Engineer: The target is a VOC domain-containing protein: MIYLTLNSNNFKETKEFYCTTLSLFKAQSDTRLICLAGELILDLDGSCPCAEFGIHIGDKQITILKTLEKTGVVYSFEINIAGDFLELIDPSGNKVGIWAHGGSIK
The starting nanobody, numbered sequentially along its chain, is: DVQLVESGGGLVQPGGSLRLSCAASGRTSSIAAMGWFRQAPGKAREFVVAIYSSGGTYDAVSLEGRFTISRDNAKNTVYLQINSLRPEDTAVYYCASSLPGRGYYARYSESYAYWGQGTLVTVSS

Here is the predicted structure of the unmutated complex.
């Protein structure tokens, strides 16, 4: 089990990003998010520096790129030999990389 | 580094149209989004519209769709088509580029790493 503390100056928006927009986490509390793959816990903390982290979601399908565009969220998305790679800053300023098997991020 | 050069500004009458250009050079392969901002005299800079590398766009709701962004990938150039021009559209228009990991919302200037010098649009009878 890996625990990561993320800076959060906006707990509600940051929780919604990971749990609803990405649909990769489930909230255990307002400040603790559990990865649906079961190996990562995110603790939201308004007093820590912004983090940079990545996760690999394997074959899990997520459909988010149009949602990001419709809501004006900046992202980059790349398909290469290693698979799909989505990169963005979350609502609290943390840098997030998401890797997946090819065709999994839409 | 990315260099951005705007052009196409000038004097137009109300109701007219204008197309601005933003030529990008340098390390353009890493650009996540391109955006247009404007700043009227004595006012804060405001977001106009952005385009993603996918071709998707996001515009400021208050501008009612009069501003259309497009891209020519072969020329590394982004365009801003401004229609039905009004006197309140008088401003310096800035092109900006974002890099991965800069900011969350395209409407925030902090999401953009590189900025052009601006091109003046004046809407006057």
């Amino acid at each position: 089990m890996i625990y990561l503390t993320l800076n959060s100056n906006n707990f509600k928006e940051t929780k919604e990003f990971y749990c609803t927009t990405l649909s990769l986490f489930k909230a255990q509390s307002d400040t603790r998010l559990i990865c649906l793959a079961g190996e990562l816990i995110l603790d939201l903390d308004g007093s820590c520096p912004c983090a940079e982290f990545g996760i690999h979601i394997g074959d899990k399908q997520i459909t988010i790129l149009k949602t990001l565009e419709k809501t004006g969220v900046v992202y980059s998305f790349e398909i290469n030999i290693a698979g799909d790679f989505l990169e963005l800053i979350d609502p609290s300023g943390n840098k997030v990389g998401i890797w997946a098997h090819g065709g999994s991020i839409k | 580094d990315v260099q951005l050069v705007e052009s196409g500004g000038g004097l137009v009458q109300p109701g007219g149209s204008l197309r601005l250009s933003c030529a990008a050079s340098g390390r353009t392969s890493s650009i996540a989004a391109m955006g247009w901002f404007r700043q009227a005299p004595g006012k804060a800079r405001e977001f106009v519209v952005a385009i993603y590398s996918s071709g998707g766009t996001y515009d400021a709701v208050s501008l009612e769709g009069r501003f259309t962004i497009s891209r020519d990938n072969a020329k590394n150039t982004v365009y801003l088509q401004i229609n039905s021009l009004r006197p309140e559209d008088t401003a310096v228009y800035y092109c900006a580029s974002s890099l991965p990991g800069r900011g969350y919302y395209a409407r925030y200037s902090e999401s953009y790493a590189y900025w052009g010098q601006g091109t003046l649009v004046t809407v006057s009878s």

Analyst: Every structure and every effect on binding here is a computed prediction, not a measurement.

Engineer: What's the predicted effect of A32L+Y105T+A113S on the nanobody's binding?

Analyst: Strongly negative. In the starting design, A32 grazes target V74, Y75 and S76, Y105 hydrogen-bonds to target E13, and A113 makes no steady contact. Threonine may be too short to reach E13, but the mutant has no reliable bound arrangement, so the cause is unclear.

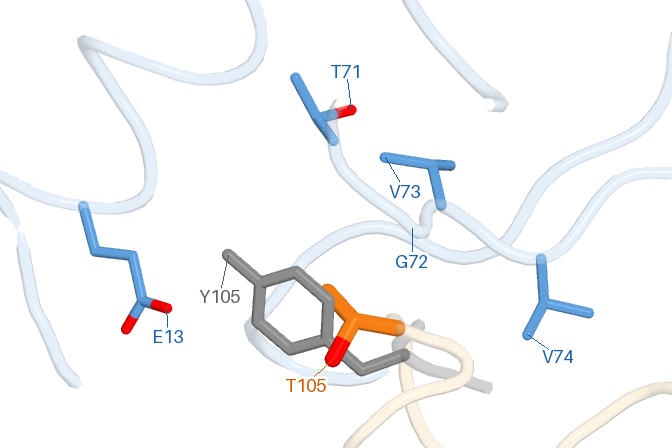
Y105T beside target E13 and T71 to V74, with the old side chain gray, the new one orange and target residues blue. Throughout, dashed lines are the polar contacts of just the one model drawn; the text counts only contacts that most of the models share.

Engineer: Relative to the running best, still the start, is A32G+P100Y+R107L tighter or looser?

Analyst: Much looser, by prediction. P100 in CDR3 rests against target S76 and E87, while A32 makes only light contact and R107 brushes target T71. The mutant cannot be placed with confidence. Losing proline and gaining glycine could make the loops floppier, though neither change is isolated.

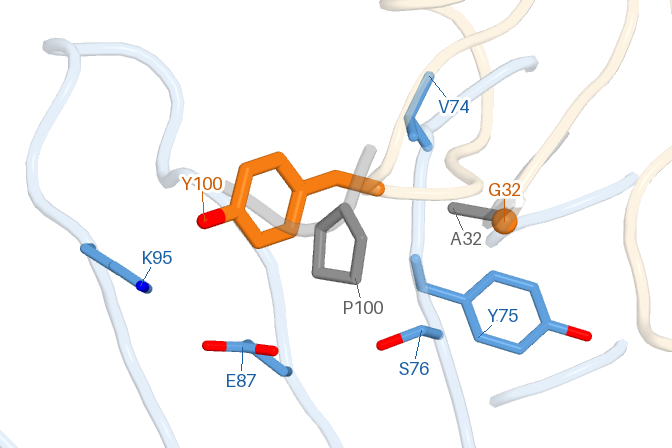
P100Y and A32G, overlaid on the earlier pose, with target V74, Y75, S76 and E87.

Engineer: Judge A32L+P100R: does binding drop?

Analyst: Yes, predicted binding drops, though less steeply. Both substitutions put longer side chains where compact ones sit near target S76. Crowding is conceivable in this setting, but there are no dependable new contacts to confirm it.

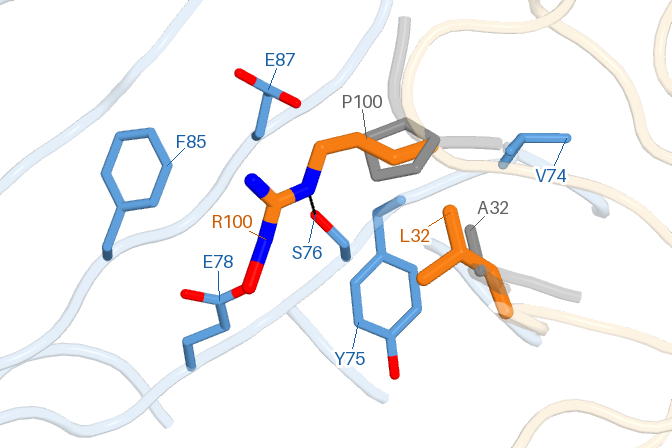
P100R and A32L with target V74, S76, F85 and E87.

Engineer: Is Y52K+Y104S+R107H better, worse or the same as the running best?

Analyst: Far worse, as modelled. Y52 in CDR2 lies against target E69, V73 and Y75 and hydrogen-bonds to the V73 backbone. Y104 in CDR3 nestles against target F17, V73, D90 and P91. No clear pose survives, and losing both rings probably matters more than altering the marginal R107.

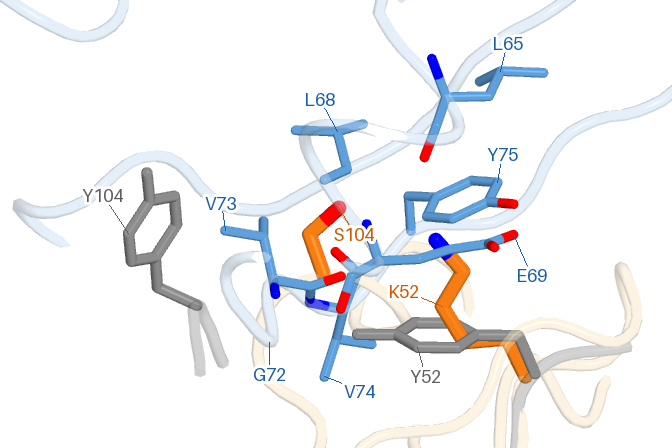
Y104S and Y52K, overlaid on the earlier pose, with target E69, V73, V74 and Y75.

Engineer: What does A32L+P100I+Y105T do to binding?

Analyst: The computed effect is strongly negative. Isoleucine keeps position 100 hydrophobic near target S76 and E87 but lacks proline's backbone constraint, and the tyrosine that reaches target E13 is gone. With the mutant's placement uncertain, the blame cannot be divided.

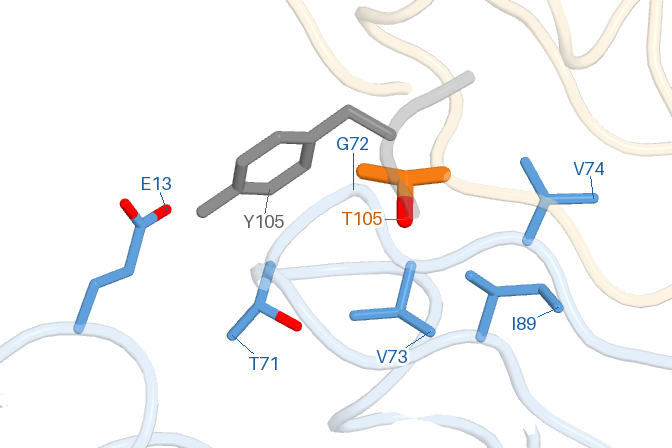
Y105T with target E13, G72, V74 and I89.

Engineer: Does Y52K+S98A+P100I bind more tightly or more loosely?

Analyst: Far more loosely, in the prediction. S98 only skims target V74, whereas Y52 and P100 make real packing contacts. Lysine might seem a partner for target E69, but it cannot reproduce tyrosine's flat surface, and no trustworthy complex emerges to show such a pairing.

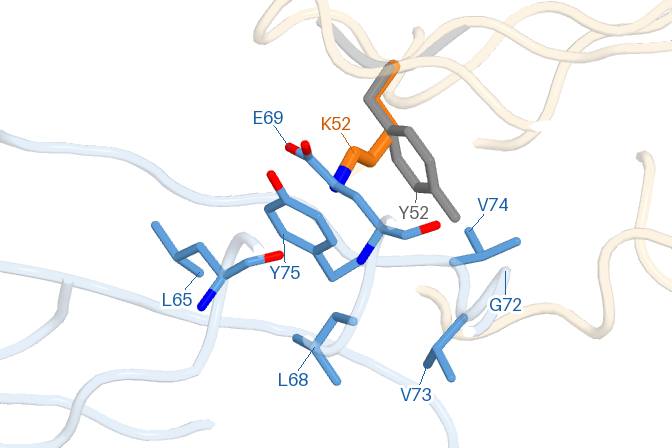
Y52K, overlaid on the earlier pose, with target L68, E69, V73 and Y75.

Engineer: Does binding drop with P100R+Y105T?

Analyst: Yes, it is predicted to drop sharply. The proline against target S76 and E87 and the tyrosine bonded to target E13 go together, and no convincing pose replaces the old one. Changing both may unsettle CDR3 in this background.

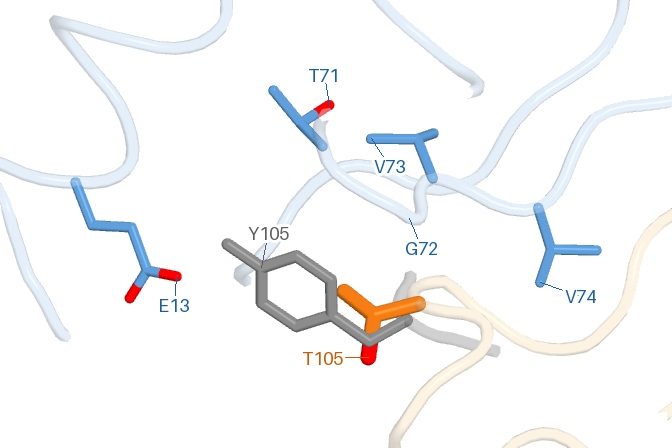
Y105T with target E13 and T71 to V74.

Engineer: Is Y52K+G56N+S111D better, worse or the same?

Analyst: Much worse, by prediction. G56 lightly touches target E69, as S111 does target V74, and the mutant's contacts are unresolved. Y52K has now fared badly with different companions, which suggests that the ring and its bond to the target V73 backbone matter.

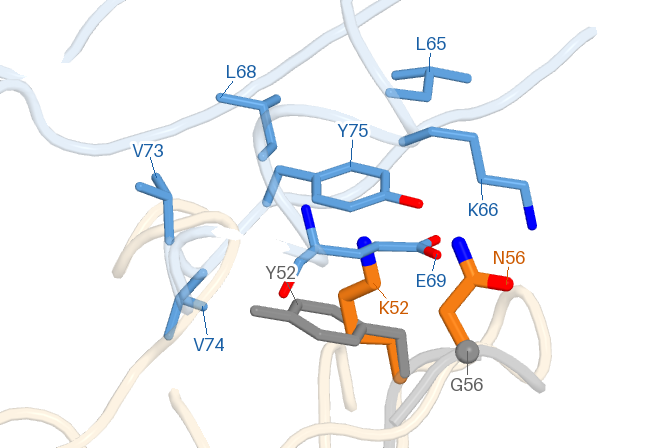
Y52K and G56N, overlaid on the earlier pose, with target L68, E69, V73 and Y75.

Engineer: What's the effect of Y52R+G56Q+Y58D?

Analyst: Strongly negative, as computed. Y58 lies along target K70, T71 and G72, so this mutant strips CDR2 of both contacting rings while enlarging G56. Arginine and aspartate could in principle pair with target E69 and K70, but no settled pose appears. Matching charges seems a poor substitute for aromatic packing here.

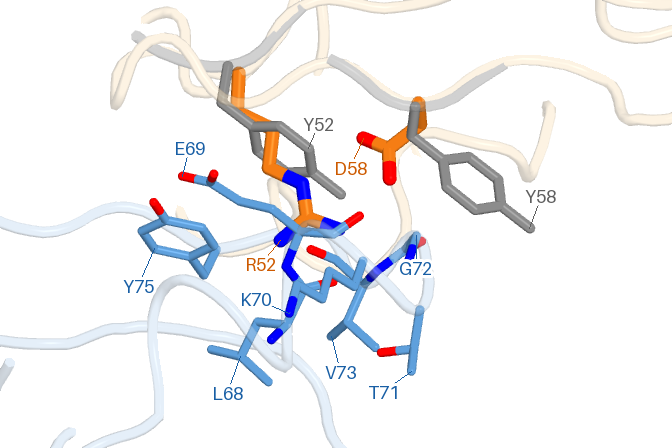
Y52R and Y58D, overlaid on the earlier pose, with target E69 to V73 and Y75.

Engineer: Is Y58W+G103S a tighter or a looser binder?

Analyst: It is expected to be far looser. Tryptophan may be too broad for Y58's place along target K70 to G72. Alternatively, G103, which brushes target V74 and I89, may allow a loop shape that serine resists. The mutant's placement is too uncertain to decide.

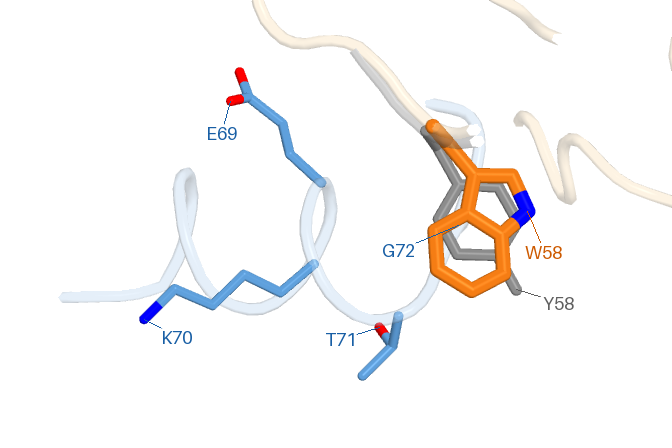
Y58W, overlaid on the earlier pose, with target E69 to G72.

Engineer: Judge Y52W+Y58H+Y105L: does binding fall?

Analyst: Yes, modelled binding falls steeply. Positions 52 and 58 stay aromatic but change shape, and the tyrosines that hydrogen-bond to target E13 and the V73 backbone are gone. No reliable complex forms, hinting that aromatic character alone is not enough, although Y105L clouds that reading.

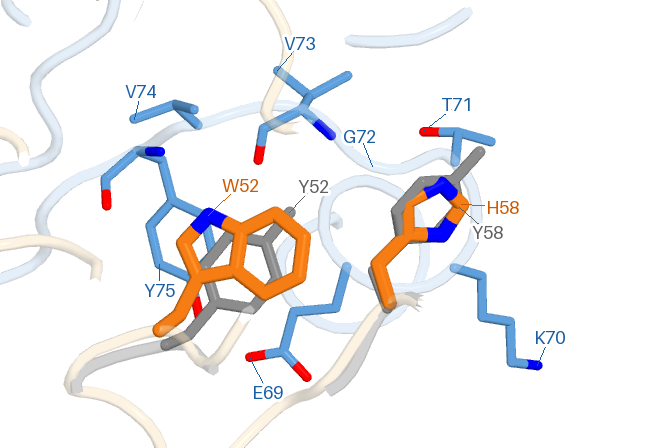
Y52W and Y58H, overlaid on the earlier pose, with target E69 to Y75.

Engineer: Is A32L+M34T+Y108D better, worse or the same?

Analyst: Better, by prediction, and it becomes the running best. Where alanine hardly reaches the target, L32 in CDR1 presses against target V74 and S76, plausibly filling spare room. Binder positions 34 and 108 make no steady contact before or after. Since A32L also appears in losing mutants, its value may depend on its companions, or the other substitutions may help indirectly.

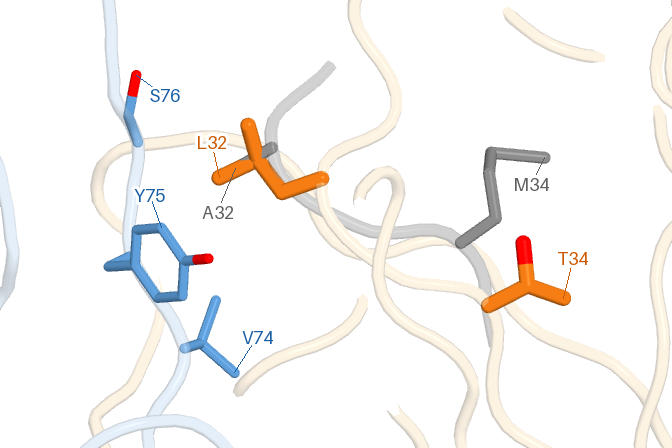
A32L and M34T with target V74, Y75 and S76.

Engineer: On that background, what's the effect of L32M+G56N+R102W?

Analyst: Strongly negative, in the prediction. The branched leucine against target V74 and S76 becomes a more flexible methionine. G56 and R102, which only graze target E69 and I89 respectively, gain bulk. Any of these could disturb the fit, and there is no dependable pose to tell which.

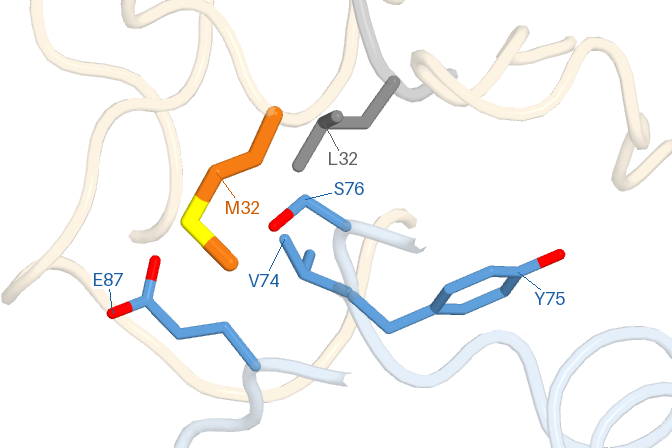
L32M with target V74, Y75, S76 and E87.

Engineer: Is S54Y+S98Y+Y104F tighter or looser than the running best?

Analyst: Far looser, as modelled. S54 hydrogen-bonds to target E69 and S98 sits close to target V74, so tyrosines could crowd either site. Phenylalanine keeps the ring that meets target F17, V73, I89, D90 and P91 but drops the hydroxyl. The new contacts are unresolved, and that hydroxyl's importance stays open.

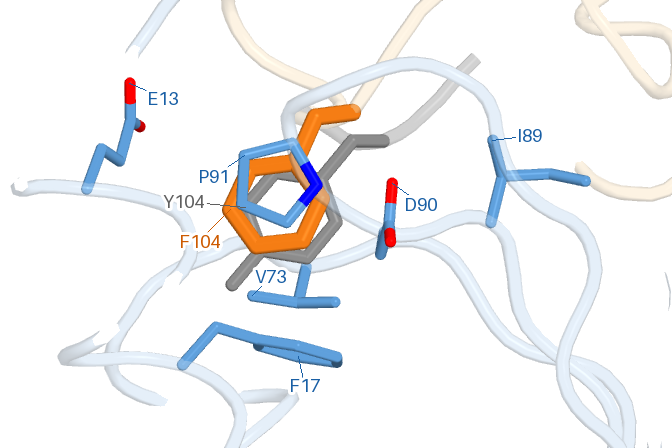
Y104F with target F17, V73, I89, D90 and P91.

Engineer: Does binding drop with P100R+Y105T+A106L?

Analyst: No, predicted binding climbs, and all three substitutions carry forward. R100 rests on target S76, which P100 only skims in the preceding design. T105 gives up tyrosine's contact with target E13 and hydrogen-bonds to the target G72 backbone. L106 keeps alanine's backbone bond to G72 and adds hydrophobic packing against target V74.

P100R+Y105T fares very badly on the starting design, so the difference presumably lies in A106L, the inherited A32L+M34T+Y108D, or both.

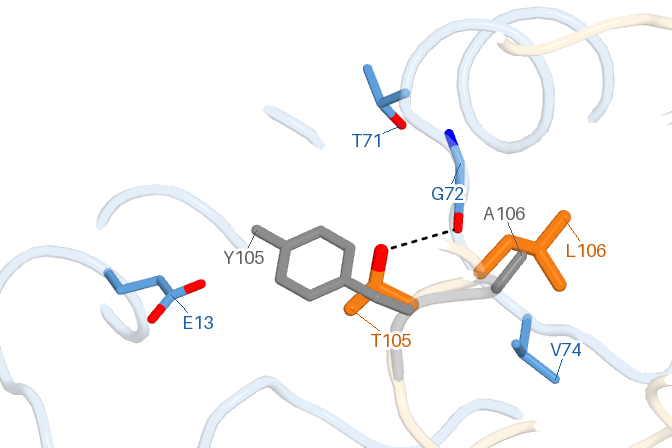
Y105T and A106L with target E13, T71, G72 and V74.

Engineer: Is S53R+S109P better, worse or the same?

Analyst: Better, as computed, making it the running best. Neither position holds a steady target contact before or after, so direct contacts don't explain the gain. Proline might stiffen CDR3, and arginine might complement the target's net negative charge, but both ideas are conjecture.

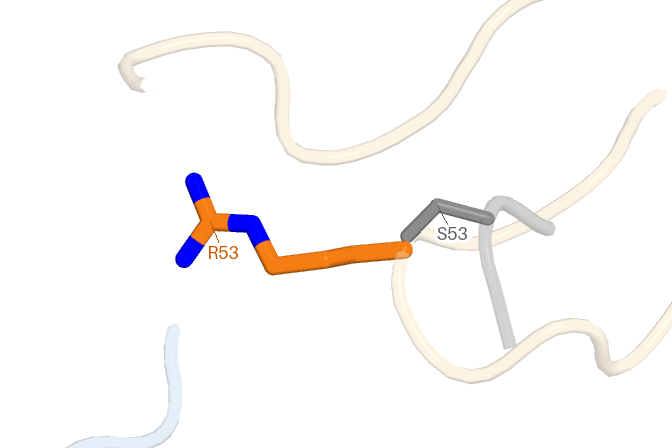
S53R, with no target residue close enough to be drawn.

Engineer: What's the effect of Y52F+Y104N?

Analyst: Strongly negative, by prediction. In the running best, Y52 hydrogen-bonds to the backbones of target L68 and V73, and phenylalanine lacks the hydroxyl for that. Asparagine is probably too small and polar to replace Y104 against target F17, V73, I89, D90 and P91. The mutant has no credible pose, and either loss could be responsible.

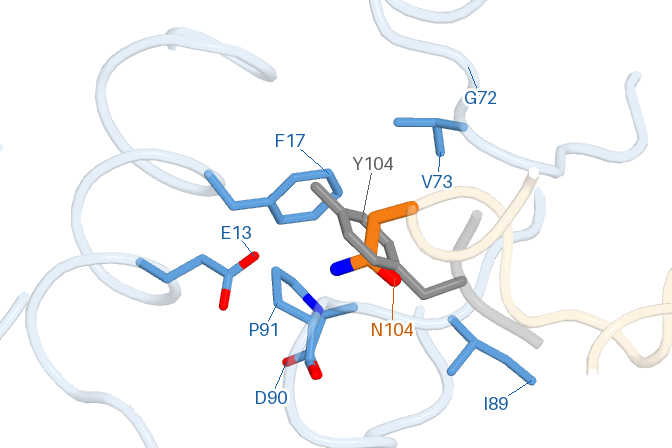
Y104N, overlaid on the earlier pose, with target F17, V73, I89, D90 and P91.

Engineer: Which design is best overall?

Analyst: The one carrying A32L+M34T+S53R+P100R+Y105T+A106L+Y108D+S109P. It is predicted to bind far better than the start, with a confidently modelled interface in which R100 now forms a salt bridge with target E87. Its sequence is: DVQLVESGGGLVQPGGSLRLSCAASGRTSSILATGWFRQAPGKAREFVVAIYRSGGTYDAVSLEGRFTISRDNAKNTVYLQINSLRPEDTAVYYCASSLRGRGYTLRDPESYAYWGQGTLVTVSS

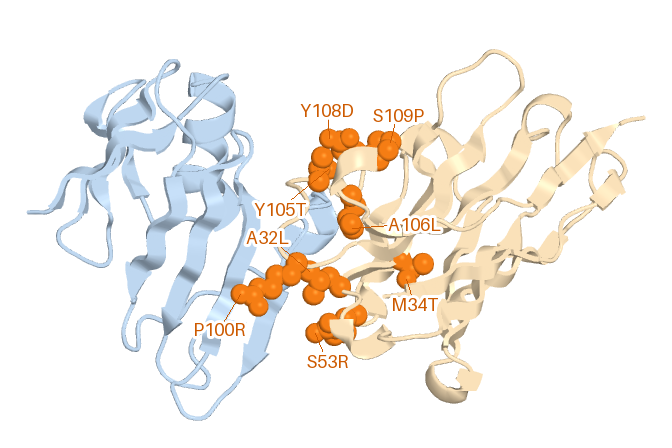
The whole final complex, with the target pale blue, the binder pale orange and the side chains that differ from the start as orange spheres.

Engineer: What does this target want from a binder?

Analyst: The predictions favor a binder that grips the target from L68 to S76, combining close packing with hydrogen bonds to its backbone. Tyrosines appear to carry the interface. Y52 supplies a ring and a hydroxyl, Y58 covers target K70 to G72, and Y104 occupies the largely hydrophobic patch around target F17, I89 and P91 while pairing backbones with target V74.

Around them, the favored design has leucines at 32 and 106 against target S76 and V74, small hydroxyl side chains at 54 and 105 for target E69 and G72, and arginine at 100 for target E87. These substitutions arrive in groups, alongside changes away from the interface, and several lose in other combinations, so they are best kept together.

The predictions argue against replacing the tyrosines at 52, 58 and 104, whether with charged residues, small polar ones or other rings. Every mutant that does so is predicted to bind far worse, although each also carries another substitution.